# Tuning a minibinder against ribosomal protein uL18

The surface this binder covers on uL18, a protein of the bacterial large ribosomal subunit, combines strand edges, loops and nearby helices. It carries several basic side chains, a few hydrophobic ones and a glycine-rich loop.

Target sequence: MSRKTQQRARMRKVRHRRVRKSIRGDAARPRLNVFRSLKHIYAQVIDDTAGATLLSLSTNTPEIRSQLESGMDRKAQSRLVGQVLGEKMKAQGVSSVTFDRGGYQYHGRVKALAEGVRECGLEF

Starting binder, 82 residues: PPPRWEAVEAQRPDGPILYDEDGEIIPENIPSKGRRFLVDRERPALVDDDGDPWFAAYDLRSKRRGYLVASFFENGALEVLQ

Every structure and binding effect described here is calculated, with no measurement behind it. Each step mutates the binder and compares the result with the reference, the best design up to that point.

## Asp22→Ile/Asp49→Asn

Q: What happens when two loop aspartates lose their charge?

A: Predicted binding is reduced. In the reference, binder Asp22 only grazes target Leu38, while binder Asp49 packs against target Arg74 and forms a salt bridge with it. Asparagine cannot supply that charge, but the variant has no reliable pose, and the two mutations cannot be judged separately. The starting design remains the reference.

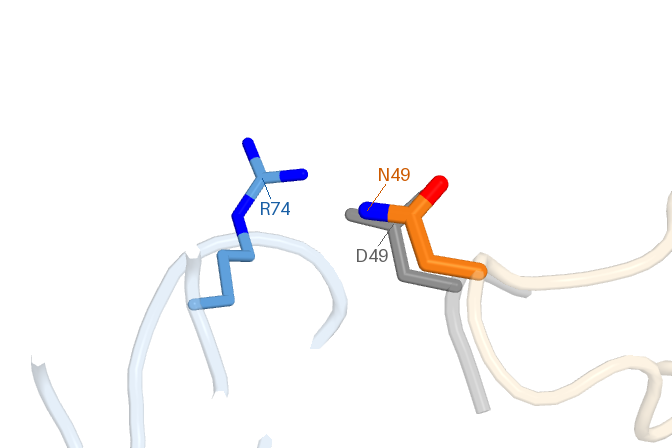
Asp49→Asn near target Arg74, overlaid on the reference pose, with the old side chain gray, the new one orange and target residues blue. Dashes in these pictures mark polar contacts in a single prediction; the text counts only contacts that most of the models share.

## Glu42→Ser/Asp49→Glu

Q: How does a longer acid at 49 fare alongside a serine at 42?

A: Computed binding goes up, and both mutations are carried forward. Binder position 42 has no stable target contact with either residue. Glu49 keeps the packing and salt bridge with target Arg74 and adds both with target Arg109. Its extra reach is a plausible explanation, although neither mutation is tested alone.

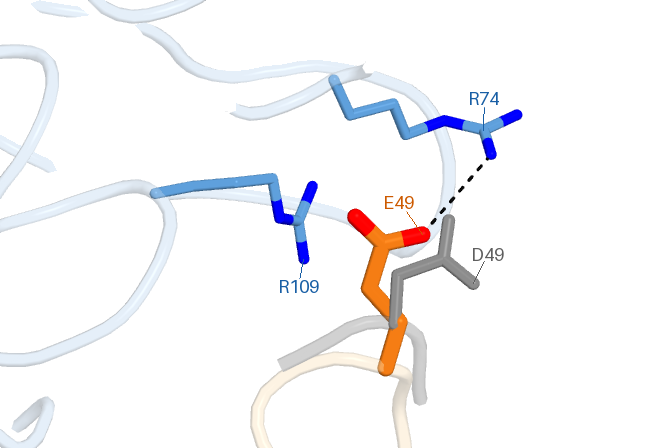
Asp49→Glu with target Arg74 and Arg109.

## Ile25→Val

Q: What does trimming one carbon from this loop residue do?

A: The mutation is disfavored by the calculation and is dropped. Valine packs against the same target rings as isoleucine, Phe35 and Tyr42. With the partners unchanged, the likely difference is that the shorter side chain covers them less fully.

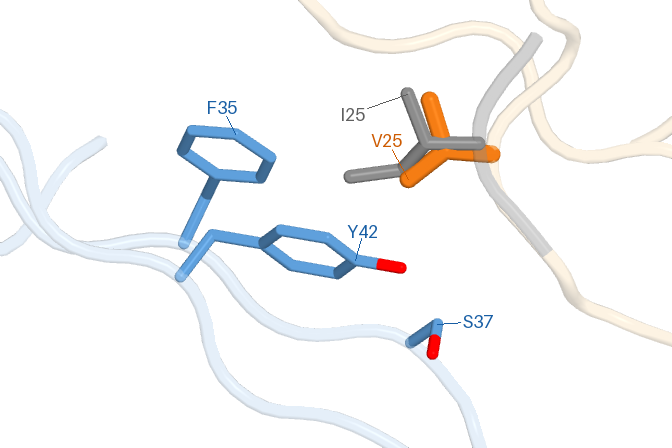
Ile25→Val with target Phe35, Ser37 and Tyr42.

## Gly76→Gln

Q: What comes of giving this glycine a polar side chain?

A: Predicted binding is essentially unchanged, so the reference stays. Both residues merely brush target Arg20. Binder Ser71 picks up packing against target Gln105, with no evident benefit.

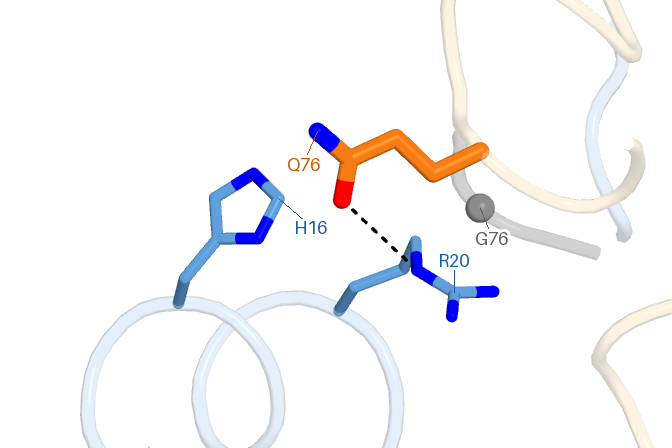
Gly76→Gln with target His16 and Arg20.

## Leu46→His

Q: Can histidine stand in for leucine on the binder's third strand?

A: The variant is far less likely to bind, by the model, and is discarded. Binder Leu46 packs against target Leu38 in the reference, whereas the variant cannot be placed with confidence. A polar ring may suit this hydrophobic spot poorly, or it may disturb the binder's own packing.

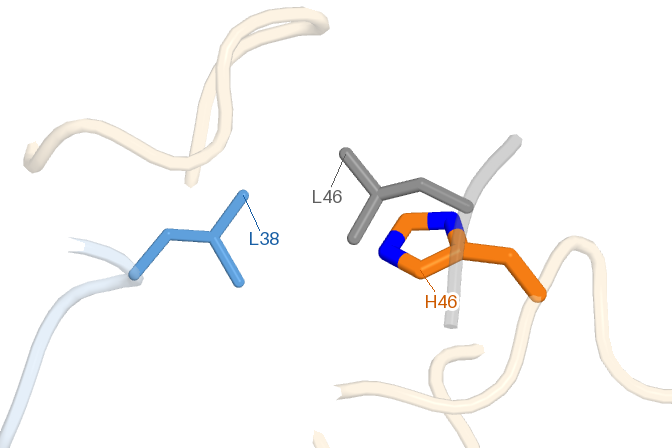
Leu46→His with target Leu38.

## Phe73→Val

Q: What is the effect of a smaller side chain in the binder's helix?

A: Predicted binding is improved, making this the new reference. Neither residue holds a contact with the target. Elsewhere, binder Ile25 gains packing on target Ser37, and binder Arg12 approaches the like-charged target Arg31. Binder Glu24 loses a hydrogen bond to the backbone of target Lys39, and binder Leu46 no longer packs on target Leu38. These mixed changes do not explain the gain.

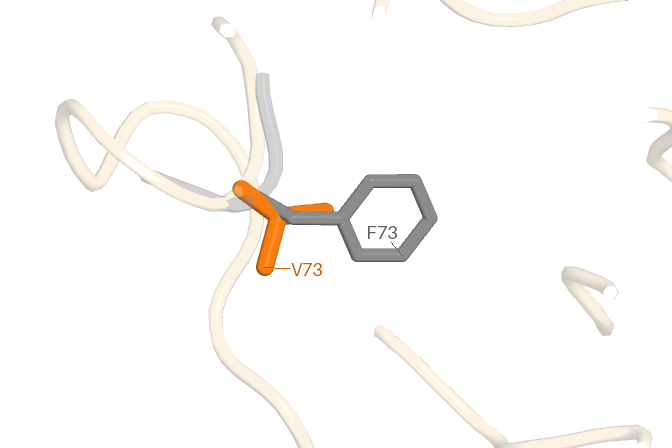
Phe73→Val, with no target residue close enough to draw.

## Tyr19→Glu/Phe72→Leu

Q: What follows when two aromatic residues are replaced together?

A: The pair is predicted to weaken binding greatly and is not kept. Binder Tyr19 packs on target Arg36 and Ser37 and hydrogen-bonds to the Arg36 backbone and to target Tyr104. Glu19 contacts only Ser37. Binder Leu72 still packs on target Gly103 and Tyr104, as phenylalanine does.

The pose shifts, creating some contacts but breaking others, including the backbone hydrogen bond between binder Gly23 and target Leu38. Losing the tyrosine looks the likelier cause, though Leu72 may contribute.

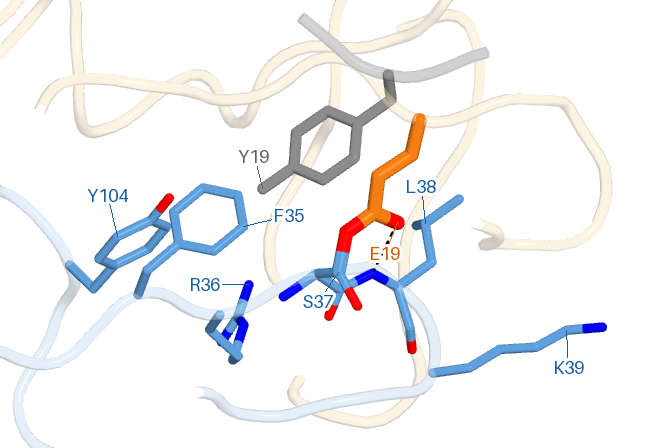
Tyr19→Glu with target Arg36, Ser37 and Tyr104 among its neighbors.

## Pro16→Ala

Q: How does the design respond to losing a loop proline?

A: The calculation favors the mutation, and it joins the reference. Position 16 has no lasting target contact before or after, but its neighbors rearrange. Binder Asp14 trades a salt bridge with target Arg31 for packing on target Gly102 and a hydrogen bond to the Gly103 backbone. Binder Arg12 leaves target Arg31 and its salt bridge with target Asp100, settling near target Arg20. Removing proline's rigid ring may let the loop fit differently.

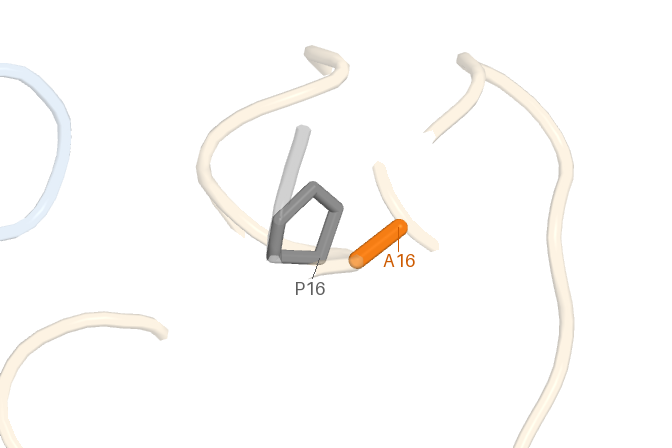
Pro16→Ala, with no target residue within drawing range.

## Arg12→Asp

Q: Binder Arg12 now sits near another arginine, so what does reversing its charge do?

A: Computed binding goes down sharply, and arginine stays. Asp12 forms no salt bridge with target Arg20 and only skims target Val19. The pose moves, binder Asp14 loses its hold on target Gly102 and Gly103, and binder Glu74 loses its hydrogen bond to target Gln105. Arg12 may help organize the loop in a way its target contacts do not reveal.

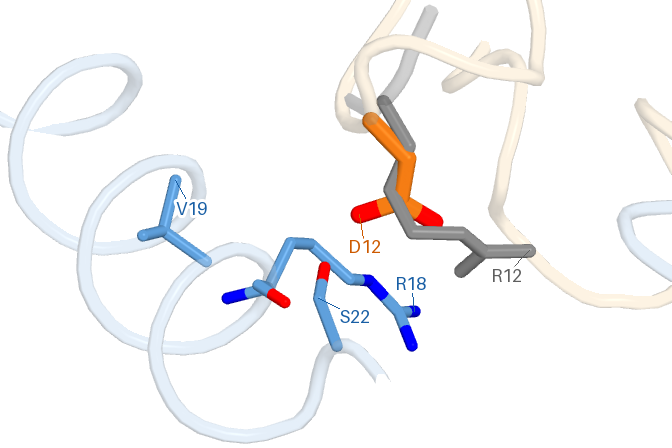
Arg12→Asp with target Arg18, Val19 and Ser22, the old binder overlaid on the new pose.

## Glu24→Tyr

Q: What does an aromatic ring do in place of this glutamate?

A: Predicted binding is greatly reduced, and the mutation is rejected. Binder Glu24 hydrogen-bonds to target Ser37, and the tyrosine variant yields no dependable pose. A bulky, neutral ring may be a poor substitute for a carboxylate beside this polar target loop.

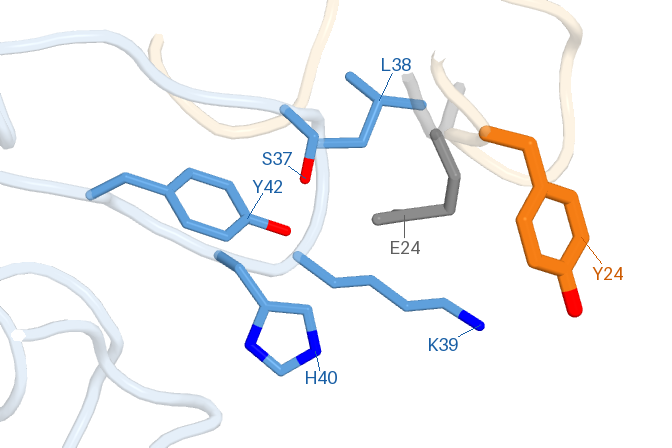
Glu24→Tyr overlaid on the reference pose, with target Ser37, Leu38, Lys39, His40 and Tyr42.

## Asp50→Ser

Q: Can a small neutral side chain take over at position 50?

A: By the model, this variant is much less likely to bind, so Asp50 is retained. The aspartate forms salt bridges with target Arg36 and Arg109, packs against both and Gly108, and hydrogen-bonds to the Arg109 backbone. Its own backbone bonds to target His107. With serine, no trustworthy pose emerges, probably because a hydroxyl cannot balance the two arginines.

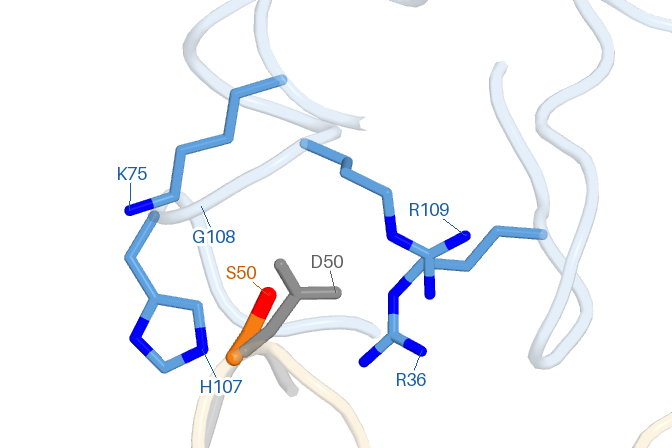
Asp50→Ser overlaid on the reference pose, with target Arg36, His107, Gly108 and Arg109.

## Asp50→Glu

Q: And if position 50 keeps its charge but grows longer?

A: Glutamate is predicted to weaken binding, though less than serine, and is set aside. Both salt bridges survive. However, the packing on target Arg36 and the backbone bond to target His107 disappear, and binder Glu49 stops packing on target Arg74. This site seems to select for length as well as charge.

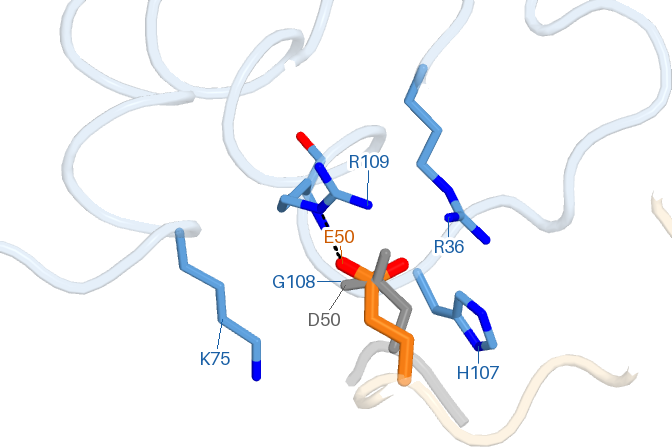
Asp50→Glu with target Arg36, His107, Gly108 and Arg109.

## Asn75→Leu

Q: What happens when a polar helix residue turns hydrophobic?

A: Computed binding stays about level, and the reference stands. Binder Asn75 hydrogen-bonds to the backbone of target Gly103 and Tyr104. Leu75 instead packs on target Gln105 and makes a backbone-to-backbone bond with target Val19. Binder Arg12 and Asp14 also return to their earlier salt bridges, with Asp14 leaving target Gly102 and Gly103. The gains and losses appear to cancel.

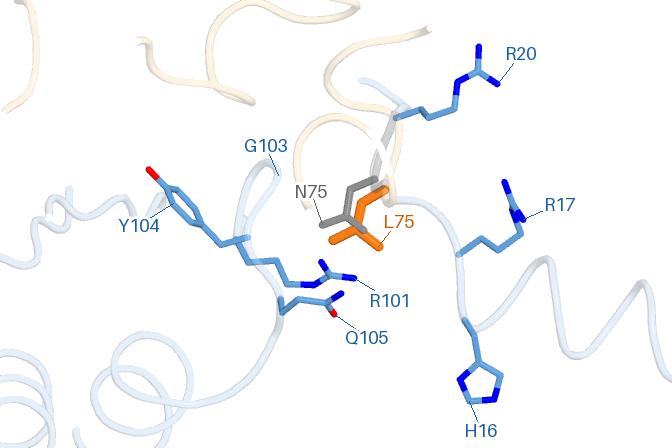
Asn75→Leu with target Arg20, Gly103, Tyr104 and Gln105 among the residues shown.

## Gly23→Gln

Q: How does glutamine fare in place of this loop glycine?

A: It is strongly disfavored by the calculation and goes no further. Binder Gly23 makes a backbone-to-backbone hydrogen bond with target Leu38, while Gln23 keeps no consistent contact and the pose shifts. Glycine can adopt backbone angles that strain other residues, and this bond may depend on them.

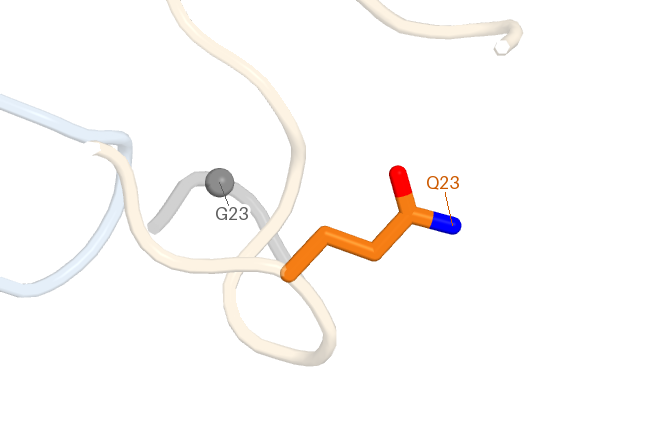
Gly23→Gln, the old binder overlaid on the new pose, with no target residue near enough to draw.

## Asp22→Glu

Q: What does a longer acid do at position 22?

A: Predicted binding shows no real change, and Asp22 stays. Either side chain makes only glancing contact with target Leu38, so there seems to be little here for extra length to gain or disturb.

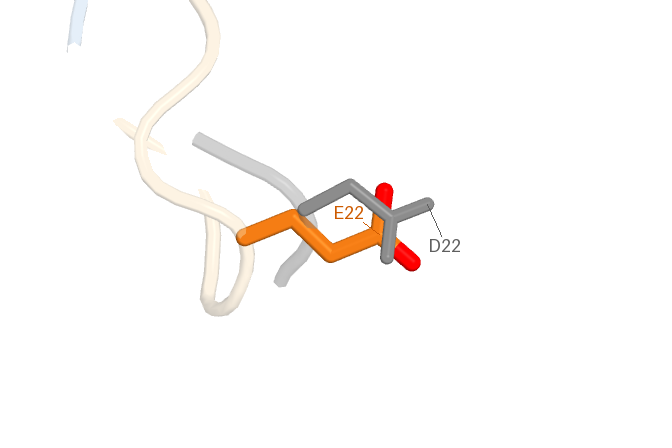
Asp22→Glu, with no target residue in drawing range.

## Arg12→Ala

Q: What if position 12 is small and uncharged?

A: Alanine is predicted to weaken binding severely, leaving the reference in place. It removes the like-charge pairing with target Arg20 but makes no stable contact itself. The pose shifts, and binder Asp14 moves from target Gly102 and Gly103 toward the like-charged target Asp100. Since a neutral residue also fares poorly, the loss of arginine itself appears to matter.

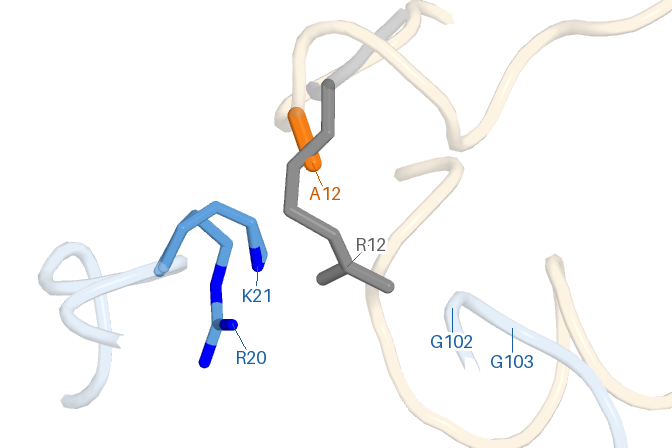
Arg12→Ala with target Arg20, Lys21, Gly102 and Gly103.

## Glu24→Phe

Q: How does a ring without a hydroxyl perform at position 24?

A: Computed binding goes down steeply, and Glu24 is kept. Phenylalanine's side chain cannot replace the hydrogen bond to target Ser37, and the pose is again unresolved. The two aromatic variants suggest that bulk, lost charge or both are costly here.

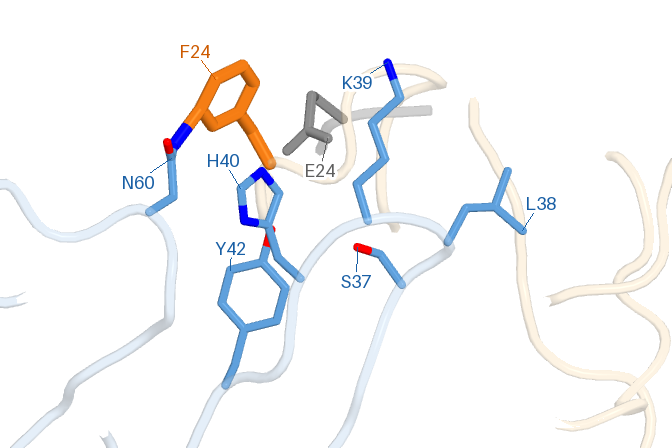
Glu24→Phe overlaid on the reference pose, with target Ser37, Lys39 and His40 among its neighbors.

## Asp22→Val

Q: What does a branched hydrophobic residue do at position 22 on its own?

A: Predicted binding is reduced, so valine is not adopted. Like aspartate, it scarcely reaches target Leu38, yet the pose shifts and binder Asp14 leaves target Gly102 and Gly103. The local contact does not account for this. An acid may better support the binder's loop, which would fit the glutamate result and the earlier pair containing isoleucine.

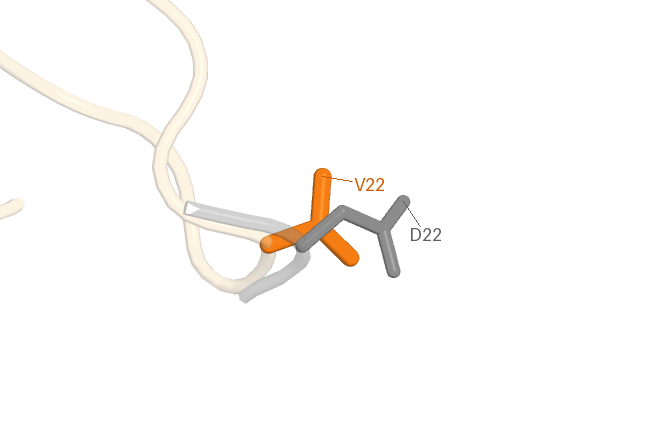
Asp22→Val, with no target residue close enough to show.

## Arg12→Glu/Glu49→Thr

Q: What results from pairing glutamate at 12 with threonine at 49?

A: The model finds this variant far less likely to bind, and the reference holds. Binder Glu12 packs on target Val19, while binder Asp14 and Glu74 lose their hydrogen bonds to target Gly103 and Gln105, respectively. Binder Thr49 gives up the salt bridge to target Arg74 and only grazes it and Arg109. Other Arg12 replacements are damaging alone, so threonine's share is uncertain.

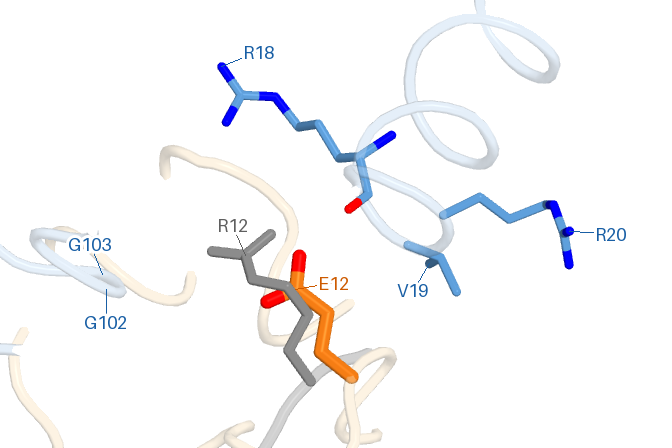
Arg12→Glu with target Arg18, Val19, Arg20, Gly102 and Gly103.

## The resulting design

The best design carries Pro16→Ala/Glu42→Ser/Asp49→Glu/Phe73→Val. Its predicted binding is greatly improved over the start, and its interface is modelled with confidence. Of the four mutated positions, only 49 holds a steady target contact.

Final sequence: PPPRWEAVEAQRPDGAILYDEDGEIIPENIPSKGRRFLVDRSRPALVDEDGDPWFAAYDLRSKRRGYLVASFVENGALEVLQ

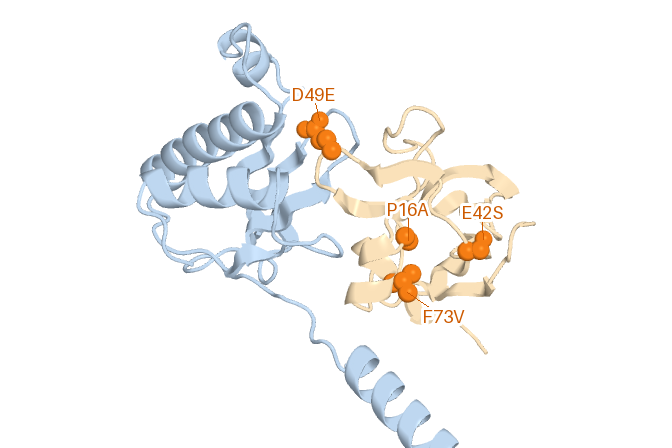
The final complex, with the target pale blue, the binder pale orange and side chains that differ from the start as orange spheres.

## What this target wants from a binder

The predictions favor acids facing target Arg36, Arg74 and Arg109. Binder Asp50 is central and does better than either serine or the longer glutamate. Glu49 pairs with target Arg74, while Asp48 and Asp52, neither of them varied, also bridge to target Arg36.

Along the target stretch from Phe35 to Tyr42, the model favors binder Gly23 for its backbone bond, Glu24 for its hydrogen bond, and Ile25 over valine for packing. Tyr19 appears important, though it is only changed as part of a pair. Binder Trp54 covers target Leu38.

At the target's glycine-rich loop, binder Phe72 supplies packing, and Asp14, Ser71, Glu74 and Asn75 supply hydrogen bonds. Position 75 also tolerates leucine, and nearby position 76 accepts glutamine.

The calculations argue against aromatic rings at binder position 24, histidine at 46, valine at 22 and replacing Arg12, despite its like-charged neighbor. They favor alanine at 16 and valine at 73, so positions without direct target contacts also deserve attention.